Biochemist: Which surface does the nanobody cover on our target, an HTH cro/C1-type domain-containing protein from unclassified Flavobacteriaceae?

The target sequence is MMSIHSRIEYIILQEKLSIAAFERQIGVGRNSLSTSLRKQSAISHEVITKIFEHFPRYSLDWILFGNKNPEDIEIEKLSAEIVSIIKQWRDLGAKNI

The starting nanobody is QVQLVESGGGLVQAGGSLRLSCAASGIIFKYSEFAWYRQDPGKQRALVARISLLSLTVYDDSVKGRFTISRDNAKNTVHLQMNSLKPEDTAVYYCNALDTITSEEYWGQGTQVTVSS

In silico complex, binder last:
Amino acid sequence: MMSIHSRIEYIILQEKLSIAAFERQIGVGRNSLSTSLRKQSAISHEVITKIFEHFPRYSLDWILFGNKNPEDIEIEKLSAEIVSIIKQWRDLGAKNI
Amino acid sequence: QVQLVESGGGLVQAGGSLRLSCAASGIIFKYSEFAWYRQDPGKQRALVARISLLSLTVYDDSVKGRFTISRDNAKNTVHLQMNSLKPEDTAVYYCNALDTITSEEYWGQGTQVTVSS
């Protein structure tokens, strides 16, 4: 099973959209993405590009390859207070488990 | 720690039914894809059914119309309803989880299903 389908479903779930509403927002044909998700068929680069264009907060590297964080700016979303705490944790070399 | 615990296996006569359950803990259930695999002696595990984050399902051709996979996000459980069982369905069945965020894959310990003639 290609994990790109699951990562696209994660985006749809996070955006609190139906598949049909998601298709409309990114500008693909009715039932085109729904069919690809159900059949686990290939997702074209054009569809991936449209997803990124409309929802750029999600990392293209994560969408394509599942690398690390779904969103590019996860650390930068933290408050200034929390960013300071993270710097302290990085200086201590603590490993997140 | 992630744990997948299967239950509901056992011995049943051909034509009968079983309902397998998989209780998941230590995982963000709603962001996980789940599957049931079977393993025959000396063979690799083979997909039986899969259910996605949005509850889209895929079935092996040999079980379509007889088996139904489902998920209950409120109870963190996955089920496989196995109807019209055949002796060929005899195998060890494993619950599988894929965390979509981390790409980590997890397996249960397996439950034996035995279908007698």

Structural biologist: A mostly helical patch, including target S6, E9, Y10, L13, I19, L37 and R38, plus nearby loops. Numbering is sequential along each chain, with no antibody scheme. All structures and outcomes here are computed, not measured. Each variant is compared with the parent, the best design so far.

Biochemist: Is the nanobody's S52D variant predicted to bind more or less avidly?

Structural biologist: Far less avidly, by prediction. S52 in CDR2 hydrogen-bonds to target E9, and the variant has no reliable pose. Aspartate probably repels that glutamate.

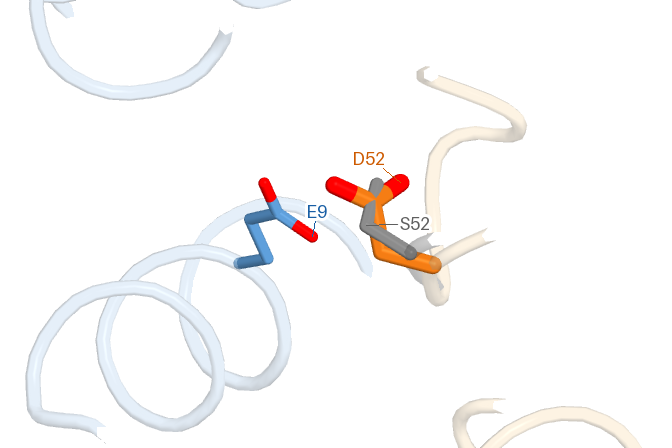
S52D beside target E9, with the old side chain gray, the new orange and target residues blue. Throughout, dashed lines are the polar contacts of just the one model drawn; only those that persist from model to model count as bonds in the text.

Biochemist: Is Y31D with L54K worth synthesizing, going by predicted binding?

Structural biologist: No, predicted binding is much worse, with no convincing pose. In the parent, CDR1's Y31 lies against target Y10, L13 and Q14, and CDR2's L54 against E9, I12, L13 and I19. Charges may suit these largely nonpolar spots poorly, but I can't apportion blame.

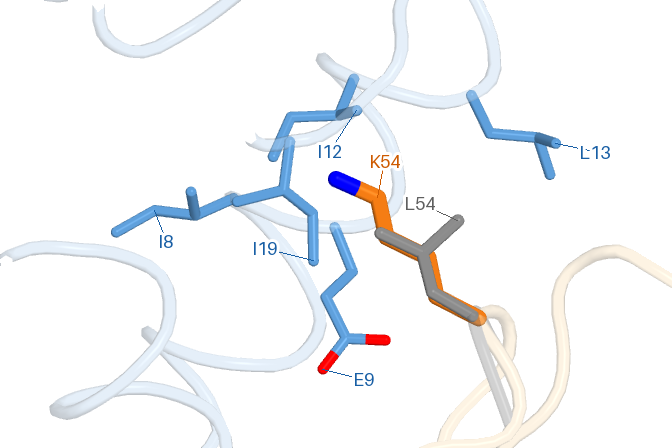
L54K, overlaid on the parent's pose, with target E9, I12, L13 and I19.

Biochemist: How does R50D with T100R compare?

Structural biologist: It falls far short in predicted affinity and finds no dependable pose. R50 in CDR2 touches target M1, and T100 in CDR3 meets S6 and R7. Arginine could crowd or repel R7, though the charge reversal at 50 may also matter.

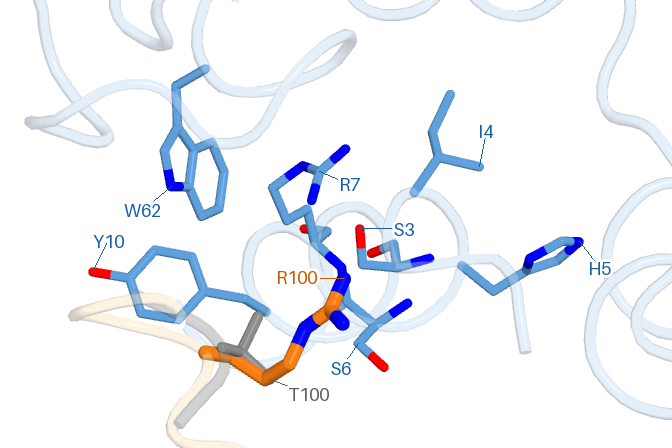
T100R, overlaid on the parent's pose, near target S6, R7 and Y10.

Biochemist: Does L56F with T100V reduce predicted affinity?

Structural biologist: No, it raises predicted affinity and becomes the parent. In CDR2, F56 keeps leucine's contacts with target L37 and R38 and adds E9 and I19. V100 meets S6 and R7 as threonine does, and nanobody L53 gains target L13. The ring plausibly fills more space, but neither substitution is tested alone.

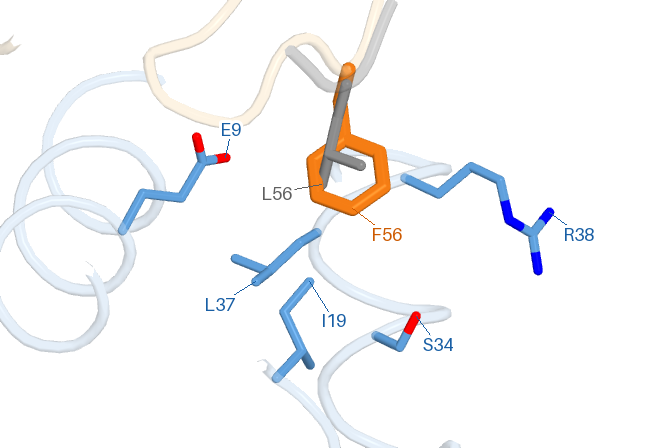
L56F among target E9, I19, L37 and R38.

Biochemist: Is F56R expected to bind more or less avidly?

Structural biologist: Less avidly, as modelled. Arginine retains target L37 and R38 and hydrogen-bonds to S34, but loses E9 and I19. Its positive charge also sits near R38, which likely adds to the cost.

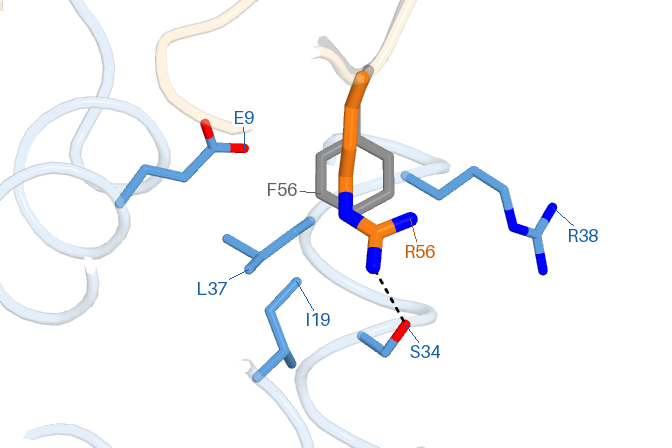
F56R with target I19, S34, L37 and R38.

Biochemist: Is L54D worth making?

Structural biologist: No, far weaker binding is expected. No credible pose emerges. Aspartate would put a negative charge beside target E9 and remove leucine's nonpolar cover from I12, L13 and I19.

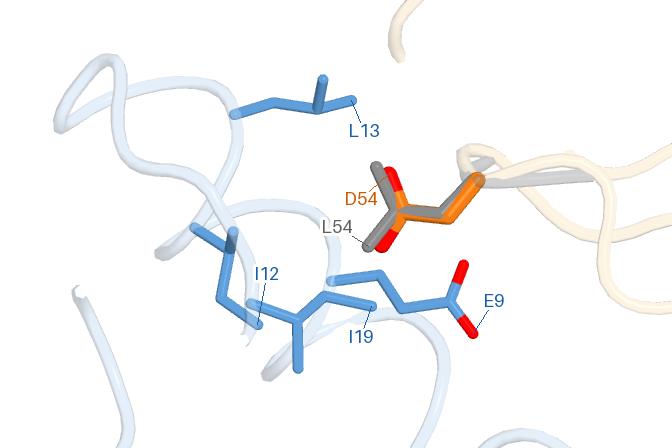
L54D, overlaid on the parent's pose, with target E9, I12, L13 and I19.

Biochemist: How does L53N with T57Q compare?

Structural biologist: It falls well short in the prediction. In CDR2, N53 keeps the backbone hydrogen bond to target E9 and adds a bond to S6's backbone, but no longer packs against E9 and Y10. Position 57 merely loses a faint touch on R38, so I suspect the missing leucine.

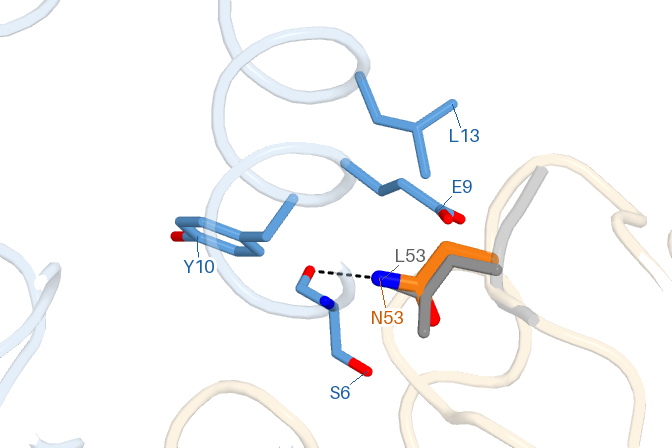
L53N with target S6, E9, Y10 and L13.

Biochemist: Does R50K with L54I reduce computed affinity?

Structural biologist: Yes, computed affinity drops. R50 has no stable contact in this parent, and lysine only grazes target Q40. I54 holds E9, L13 and I19 but loses I12, hinting that leucine's shape matters.

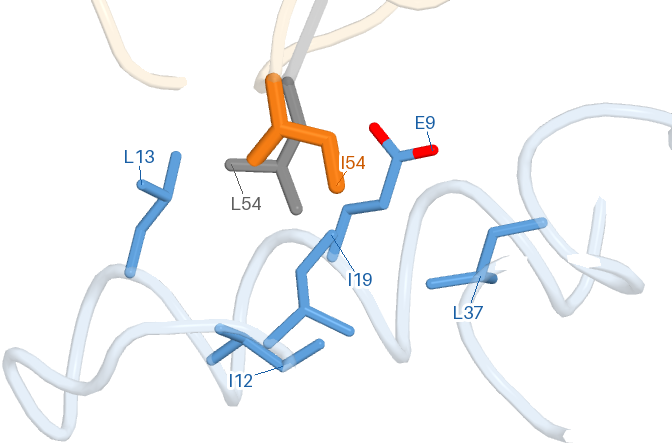
L54I with target E9, I12, L13 and I19.

Biochemist: Is E33Q with L54N predicted to bind more or less avidly?

Structural biologist: Much less avidly, as modelled. Q33 in CDR1 preserves the hydrogen bond to target S6. N54 loses I12 and sets a polar amide against L13 and I19, making it the likelier cause.

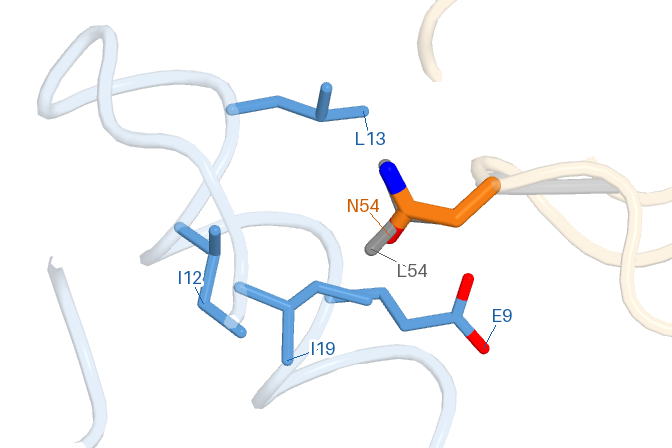
L54N with target E9, I12, L13 and I19.

Biochemist: Is I101P worth synthesizing?

Structural biologist: Yes, it is predicted to bind more tightly, and it becomes the parent. In CDR3, I101 contacts only target Y10. Proline adds P70 and a backbone hydrogen bond to W62, both also present in the starting design, so it may steady the loop in that shape. Meanwhile, target L13 trades nanobody L53 and L54 for K30.

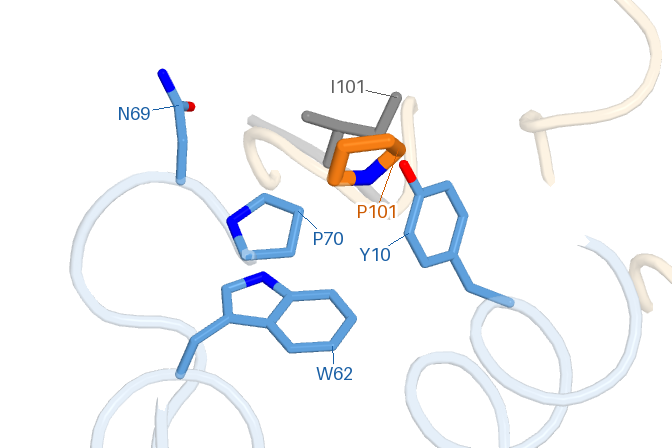
I101P with target Y10, W62 and P70.

Biochemist: How does L53Y compare?

Structural biologist: Its predicted affinity is far below the parent's, and its pose is uncertain. L53 fits against target E9 and Y10, where tyrosine may be too bulky.

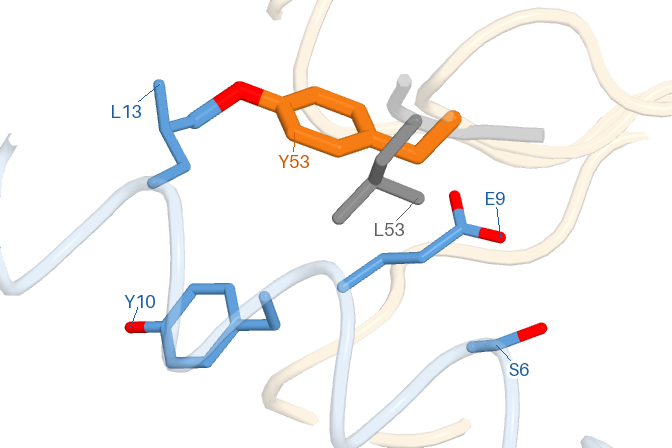
L53Y with target S6, E9, Y10 and L13.

Biochemist: Does K30I with Y31F reduce modelled affinity?

Structural biologist: No, predicted affinity is about level, so the parent stays. I30 in CDR1 touches target L13 as lysine does. F31 keeps Y10 and L13 but loses Q14, hydrogen bond included.

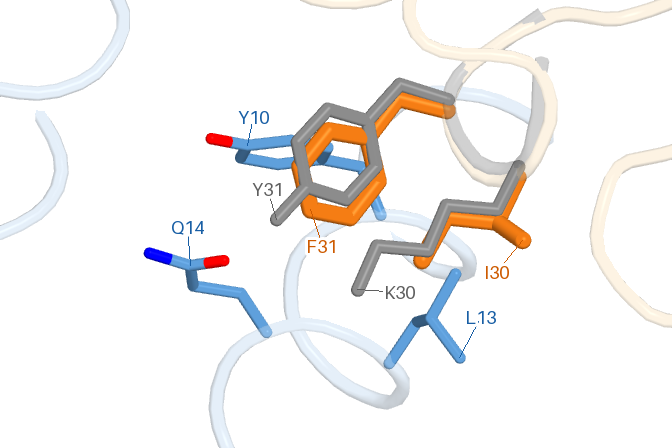
Y31F and K30I with target Y10, L13 and Q14.

Biochemist: Is Y31L with V58I expected to bind more or less avidly?

Structural biologist: About equally, by prediction. L31 retains only target Y10, and L13 swaps nanobody K30 for L54. In CDR2, I58 rests on target Q40, which valine only brushes. Gains and losses could cancel, or all be minor.

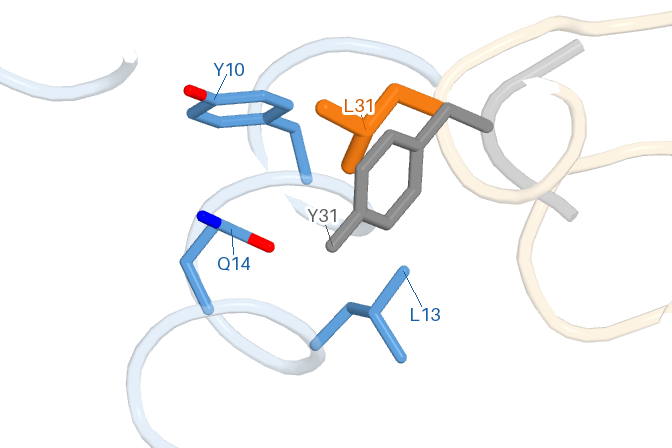
Y31L with target Y10, L13 and Q14.

Biochemist: Is E33D with L98G worth making?

Structural biologist: Probably not, as computed binding looks unchanged. D33 keeps the bond to target S6 and picks up M2, which CDR3's position 98 largely releases as glycine. Nanobody S103 gains a hydrogen bond to target G66's backbone, and L53 and L54 replace K30 on L13, without net benefit.

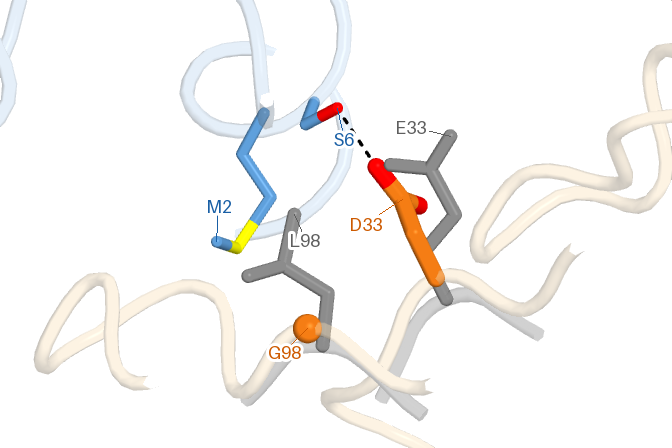
E33D and L98G with target M2 and S6.

Biochemist: How does S103G compare?

Structural biologist: It closely matches the parent in the model. This CDR3 serine only skims target M2 and G66, and glycine still skims M2, so there seems little to lose.

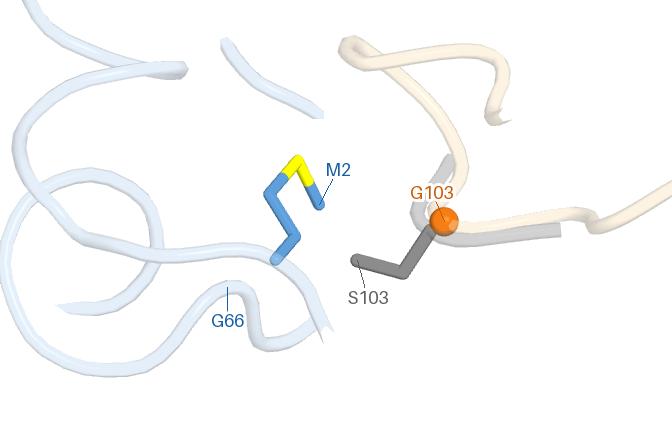
S103G with target M2 and G66.

Biochemist: Does Y31F alone reduce computed affinity?

Structural biologist: No, predicted affinity holds. The ring stays on target Y10 and L13, so the hydroxyl and the lost bond to Q14 appear dispensable.

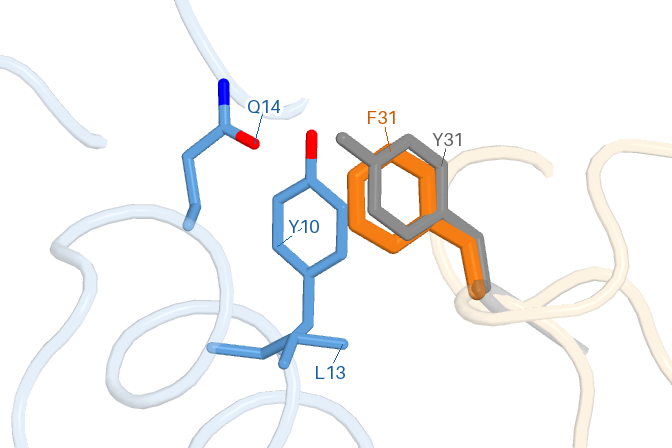
Y31F with target Y10, L13 and Q14.

Biochemist: Is Y31S with R50K predicted to bind more or less avidly?

Structural biologist: About equally, the model says. S31 keeps only target Y10, and position 50 grazes Q40 either way. Even the ring at 31 seems optional. Tolerance of K50 here also points to L54I as the liability in their earlier pairing.

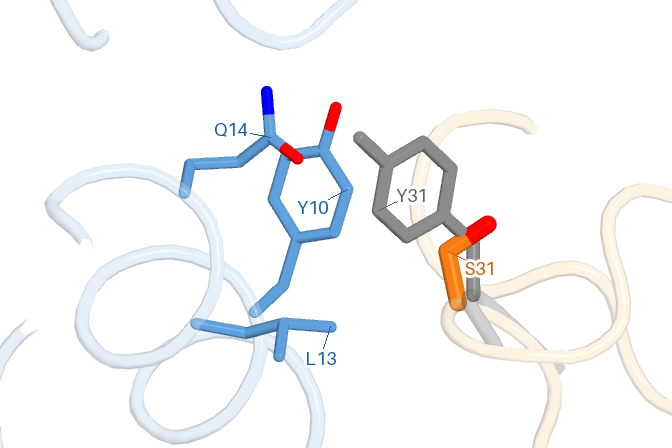
Y31S with target Y10, L13 and Q14.

Biochemist: Which design is best overall?

Structural biologist: The one carrying L56F, T100V and I101P. It has a confidently modelled interface and is predicted to bind far better than the start.

Its sequence is QVQLVESGGGLVQAGGSLRLSCAASGIIFKYSEFAWYRQDPGKQRALVARISLLSFTVYDDSVKGRFTISRDNAKNTVHLQMNSLKPEDTAVYYCNALDVPTSEEYWGQGTQVTVSS

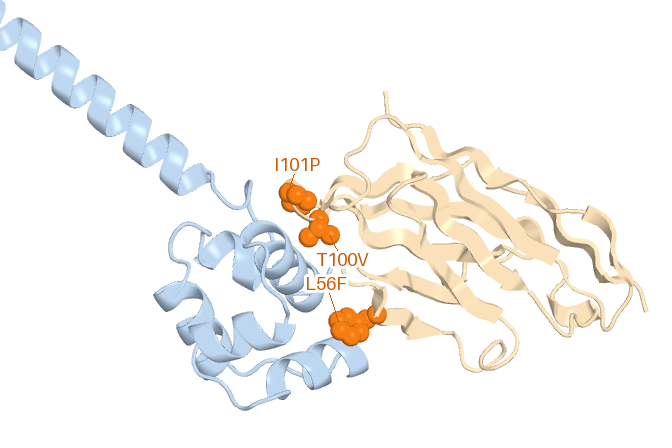
The final complex, with the target pale blue, the nanobody pale orange and side chains that differ from the start as orange spheres.

Biochemist: What does this target want from a binder?

Structural biologist: The predictions favor a CDR2 built around target E9, which hydrogen-bonds to nanobody S52 and the backbone of 53 and 54. They favor leucine at 53 against Y10, leucine at 54 against I12 and I19, and phenylalanine at 56 across I19, L37 and R38. In CDR3, they favor proline at 101 by Y10, W62 and P70, with valine suiting 100, though its own contribution is unresolved.

Nanobody positions 30, 31, 58, 98 and 103 look more forgiving, and glutamate or aspartate at 33 can serve target S6. The predictions argue against acids near target E9, arginine near R38 and perhaps R7, polar residues at 53 or 54, a large ring at 53, and probably even isoleucine at 54.